A helical minibinder for a DUF2203 domain-containing protein

The target was a DUF2203 domain-containing protein from Archangiaceae, possibly a single domain of it, with this sequence: MRYFGVDEANRVVPLLTRTFEKVRPWVSRAQELSKELEALKGQGKRDAFTETLQEQHARLLEQIRTELHPLQEMGIEVKTADGLVDFHALLGGRTVYLCWRYGETAVGHWHELDTGFAGRQRIEDPEAFTPTYLS

The starting design was a minibinder of 86 residues: SSKYEEYFDKAEKIVEEAIKQQPDNEKIRRALEHLKAIRRRRGKISKKLLKLILIVHLEEAIDVFEKAGVNVDKDELRKIIEELEA

The site lay on target helices, where hydrophobic residues such as Leu33, Phe49, Leu53 and Leu60 sat among polar and charged ones, including Arg29, Glu32, Thr52, Glu55, Gln56 and Arg59. All structures and changes in binding described here were computed, and none was checked by experiment. The starting design, which had no reliable pose on the target, served as the first running best.

The first variant carried His34Asn in binder helix 2, where the histidine had no assignable target partner. The swap was computed to be unfavorable and was dropped. The pose remained uncertain, so no contact could explain the result.

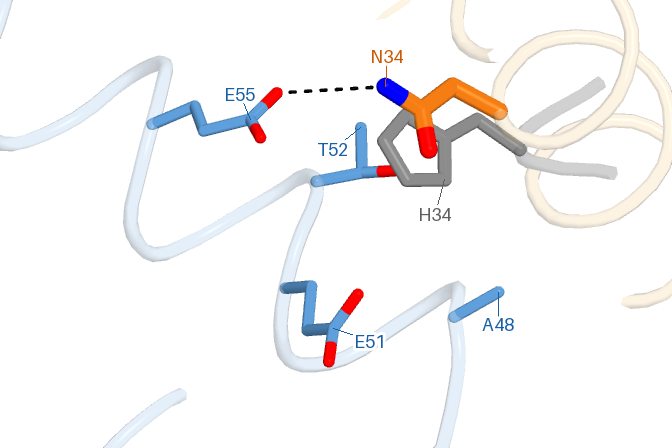
Binder swap His34Asn near target Ala48, Glu51, Thr52 and Glu55, with the old side chain gray, the new one orange and target residues blue. Each close-up shows one of several predicted models, with close polar atoms joined by dashes; the text goes by what most predictions agree on, which may be fewer bonds.

Ile53Arg put a long, positive side chain in place of a branched hydrophobic one in binder helix 3, whose contacts were likewise unknown. By the model, this variant was less likely to bind than the start. It found no dependable pose either.

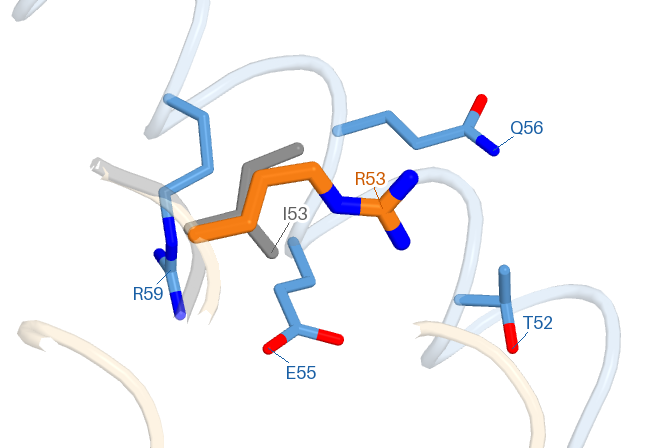
Binder swap Ile53Arg near target Thr52, Glu55, Gln56 and Arg59, with the old binder laid onto the new pose.

Arg30Gly removed a side chain with no established partner from binder helix 2. The change was computed to be unfavorable, and placement stayed unresolved. Glycine tends to destabilize helices, which may have contributed.

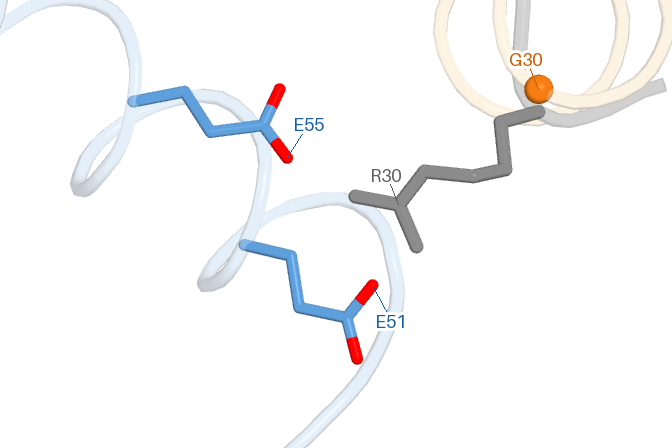
Binder swap Arg30Gly near target Glu51 and Glu55.

Ile53Lys exchanged the helix 3 isoleucine, still without defined contacts, for a flexible chain ending in an amine. The model made this variant less likely to bind and gave it no clear pose. Together with the arginine result, this suggested that positive charge suited the position poorly.

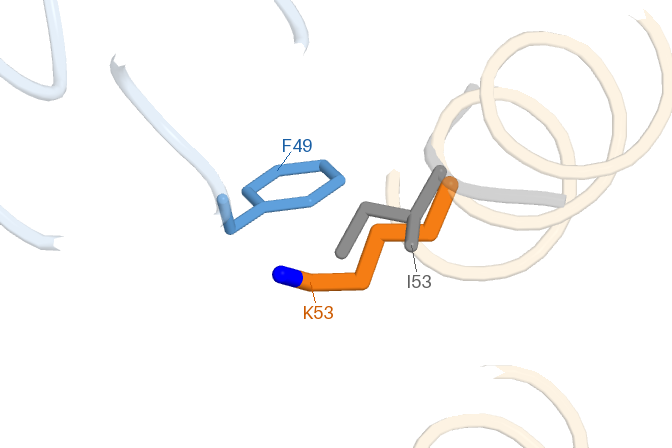
Binder swap Ile53Lys near target Phe49, with the old binder superimposed on the new pose.

Ser46Tyr placed an aromatic ring in a binder loop, where the serine had no known target partner. Predicted binding was about the same, and the pose was still in doubt. The start remained the running best.

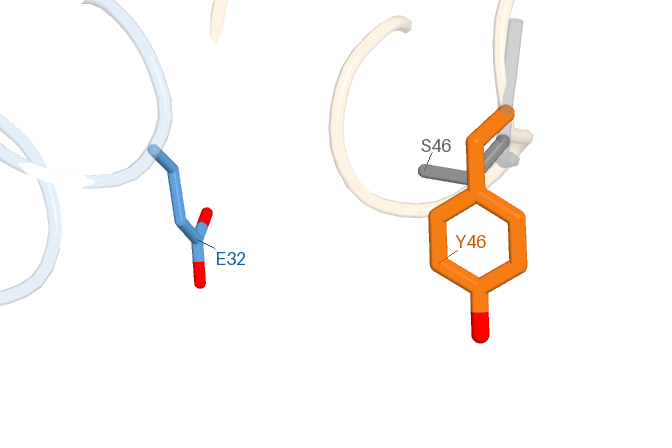
Binder swap Ser46Tyr near target Glu32.

Lys48Glu reversed the charge of a binder helix 3 residue whose contacts could not be assigned. The swap was computed to be roughly neutral and was not kept. With neither version settled on the target, it revealed little about the position.

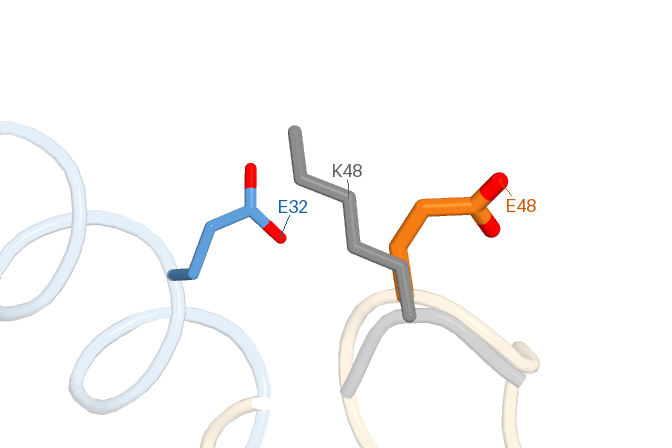
Binder swap Lys48Glu near target Glu32.

Arg41Lys kept a positive charge in binder helix 2, where the arginine's partners were undefined. This variant was about as likely to bind as the start, by the model. It too lacked a trustworthy pose and was set aside.

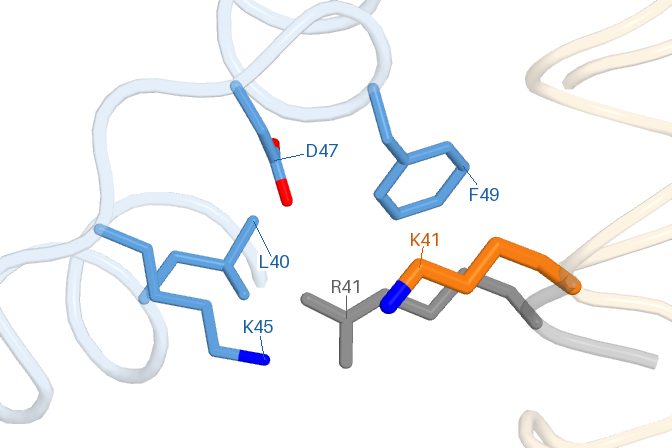
Binder swap Arg41Lys near target Leu40, Lys45, Asp47 and Phe49.

Ile53Met replaced the helix 3 isoleucine, which had no assigned contacts, with an unbranched hydrophobic residue. The swap was computed to be strongly favorable, and the variant became the running best. The binder now took a definite pose, with Met53 resting against target Phe49, Thr52, Leu53 and Gln56 and a backbone hydrogen bond linking it to Gln56. Methionine's reach and flexibility probably let it fit a largely nonpolar patch that suited neither the shorter, stiffer isoleucine nor the charged tips of arginine and lysine.

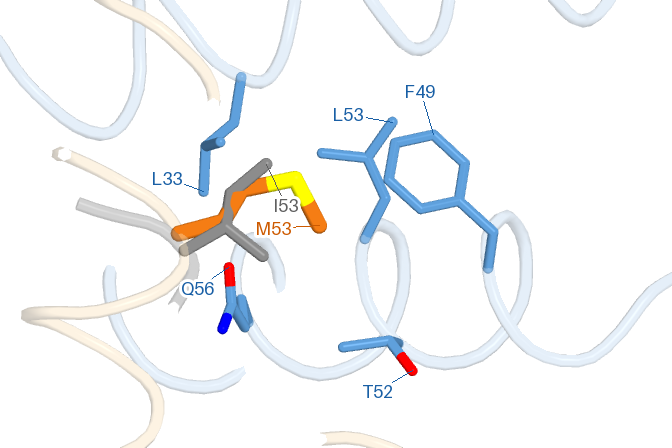
Binder swap Ile53Met among target Leu33, Phe49, Thr52, Leu53 and Gln56.

Lys48Glu was then made in the Met53 background, where binder Lys48 formed a salt bridge with target Glu32. By the model, the variant was far less likely to bind, and lysine stayed. Glu48 held no lasting target contact, presumably because attraction had become repulsion between carboxylates. A swap that had seemed harmless in an unplaced binder thus proved costly once there was a modelled interface to disturb.

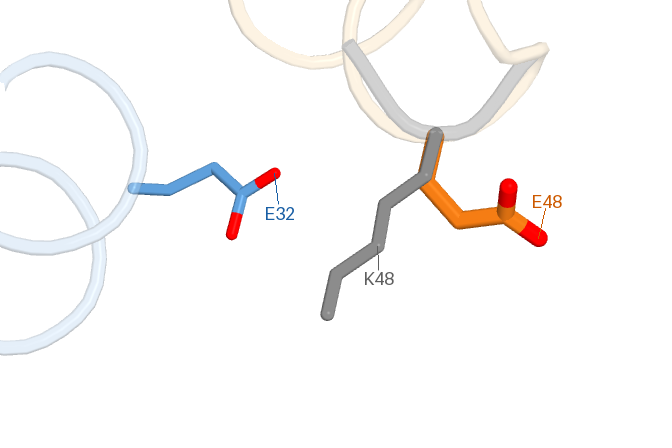
Binder swap Lys48Glu beside target Glu32.

Met53Tyr put a ring where the binder's methionine had touched target Phe49, Thr52, Leu53 and Gln56. It was computed to be highly unfavorable and was discarded. The binder lost its defined pose, which suggested that the patch could not readily accommodate a broad, rigid side chain with a polar tip.

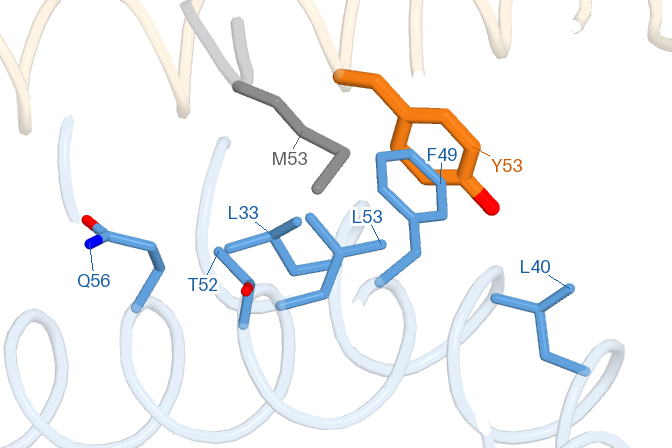
Binder swap Met53Tyr among target Leu33, Leu40, Phe49, Thr52, Leu53 and Gln56.

Asp63Glu lengthened an acidic residue in binder helix 3 that formed a salt bridge with target Arg59. Predicted binding hardly moved, so aspartate was retained. Glutamate made the same bridge, and the pairing apparently tolerated either length.

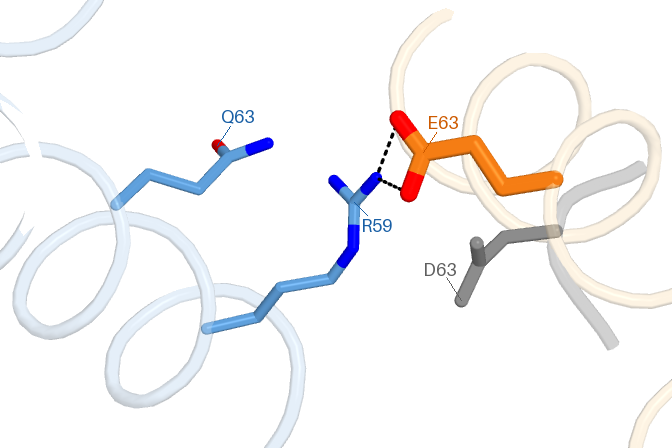
Binder swap Asp63Glu near target Arg59 and Gln63.

His57Glu changed a binder helix 3 residue that only grazed target Gln56. The variant was more likely to bind, by the model, and became the running best, carrying Met53 with it. Glu57 formed a hydrogen bond to Gln56, whose amide can donate to a carboxylate. Elsewhere, binder His34 came against target Glu55, and binder Val56 against target Arg29 and Leu60. The gain may have come from the hydrogen bond, from closer seating of the helices, or from both.

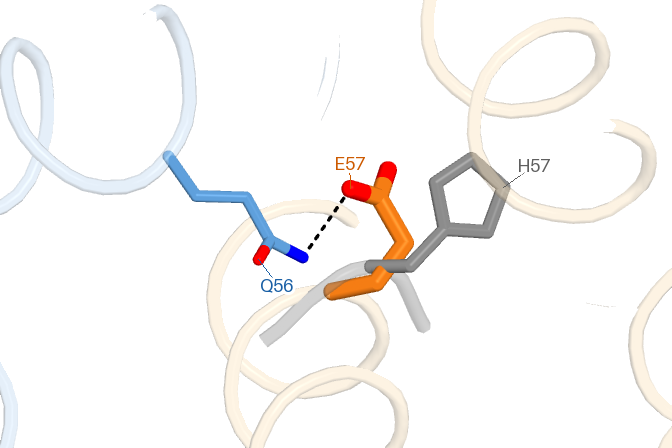
Binder swap His57Glu beside target Gln56.

Arg41Tyr replaced the binder helix 2 arginine, which now formed a salt bridge with target Asp47 and lay against target Phe49. The computed effect was negligible, and arginine stayed. Tyrosine hydrogen-bonded to Asp47 and kept the Phe49 contact, so it seemed to fill much the same role without a charge.

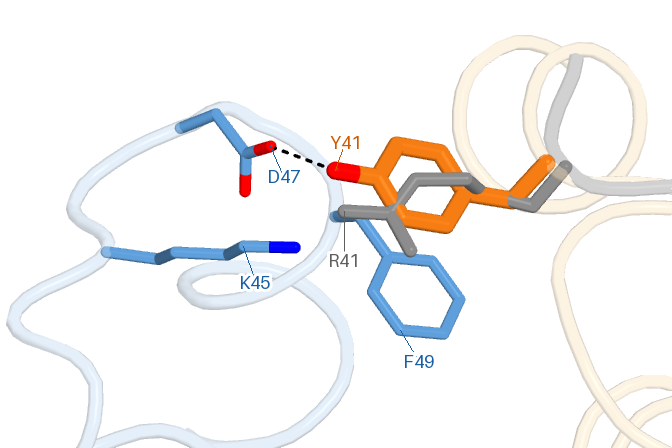
Binder swap Arg41Tyr near target Lys45, Asp47 and Phe49.

Leu52Ala shortened a binder helix 3 side chain that leaned on target Arg29, Glu32 and Leu33. The swap was computed to be favorable and joined Met53 and Glu57 in the running best. Ala52 touched only Arg29, but binder Lys48 now packed against target Glu32, and binder Leu49 and Met53 reached target Leu33. Leucine's bulk had perhaps held these neighbors away. The packing gained with His57Glu at target Glu55 and Arg29 disappeared, as did the Glu57 hydrogen bond, so those contacts were evidently dispensable here.

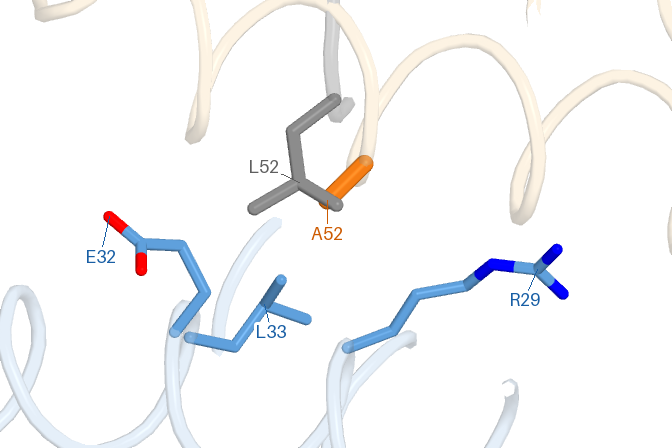
Binder swap Leu52Ala near target Arg29, Glu32 and Leu33.

Ala31Val enlarged a binder helix 2 residue with no persistent target contact. The model found binding about equally likely, and the swap was not carried forward. Valine did not engage the target either. The hydrogen bond from binder Glu57 to target Gln56 returned without a clear predicted benefit, another hint that it counted for little alone.

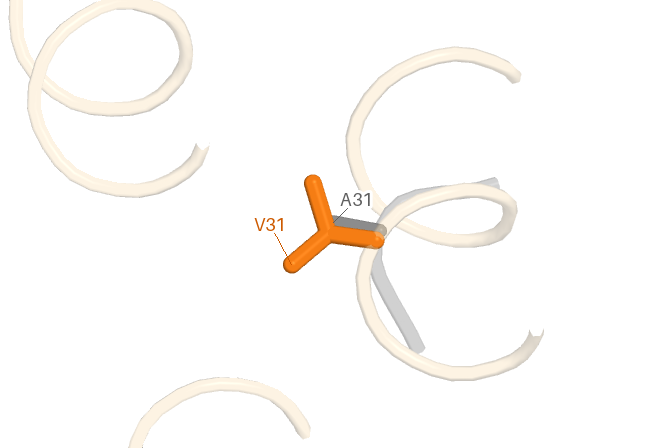
Binder swap Ala31Val, with no target residue close enough to be drawn.

Met53Gly removed the binder side chain that lay against target Leu33, Phe49, Leu53 and Gln56. This variant was much less likely to bind, by the model, and was dropped. The backbone hydrogen bond to Gln56 survived, and another appeared between binder Glu59 and target Arg59, but the packing at position 53 was gone. That loss probably drove the result, perhaps together with a looser helix.

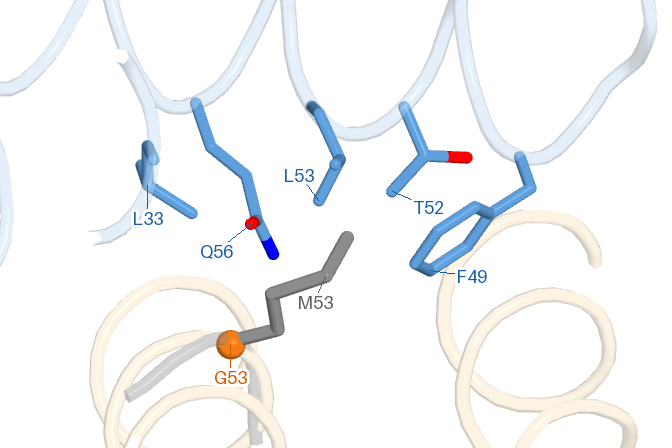
Binder swap Met53Gly among target Leu33, Phe49, Thr52, Leu53 and Gln56.

The best design overall combined Leu52Ala, Ile53Met and His57Glu. It had a confidently modelled interface and was computed to be far more likely to bind than the start. Its sequence was: SSKYEEYFDKAEKIVEEAIKQQPDNEKIRRALEHLKAIRRRRGKISKKLLKAMLIVELEEAIDVFEKAGVNVDKDELRKIIEELEA

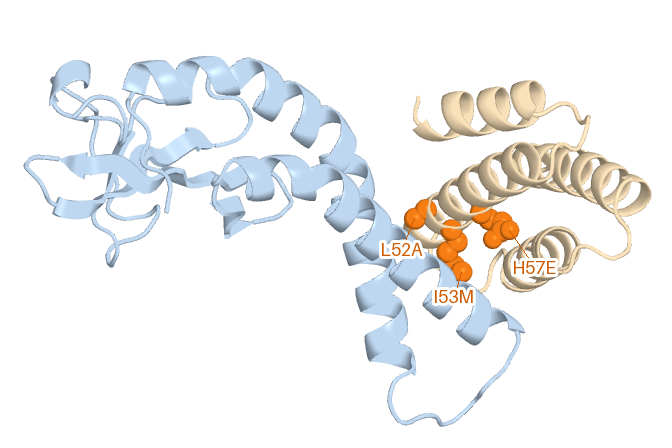
The whole final complex, with the target pale blue, the binder pale orange and side chains that differ from the start as orange spheres.

The predictions favored an interface built on binder helix 3, with a flexible, unbranched hydrophobic side chain at position 53 against target Leu33, Phe49, Leu53 and Gln56. Methionine served best among the residues tried. They also favored a small residue at 52, and glutamate over histidine at 57, although the final contacts did not explain the latter preference. Binder Leu49 extended the packing to target Leu33 and Glu36, and binder Val56 to target Gln56 and Leu60. From helix 2 and the following loop, binder Ala37 met target Ala48, binder His34 and Ile38 met target Thr52, and binder Arg41 and Ile45 met target Phe49.

Around this center, the favored design matched the target's charges. Binder Lys48 lay against target Glu32, binder Glu59 and Glu85 paired with target Arg29, and binder Glu60 paired with target Arg59, though these glutamates were never varied. The predictions argued against a negative charge at binder position 48, the bulk of leucine at 52, and isoleucine, a positive charge, tyrosine or glycine at 53.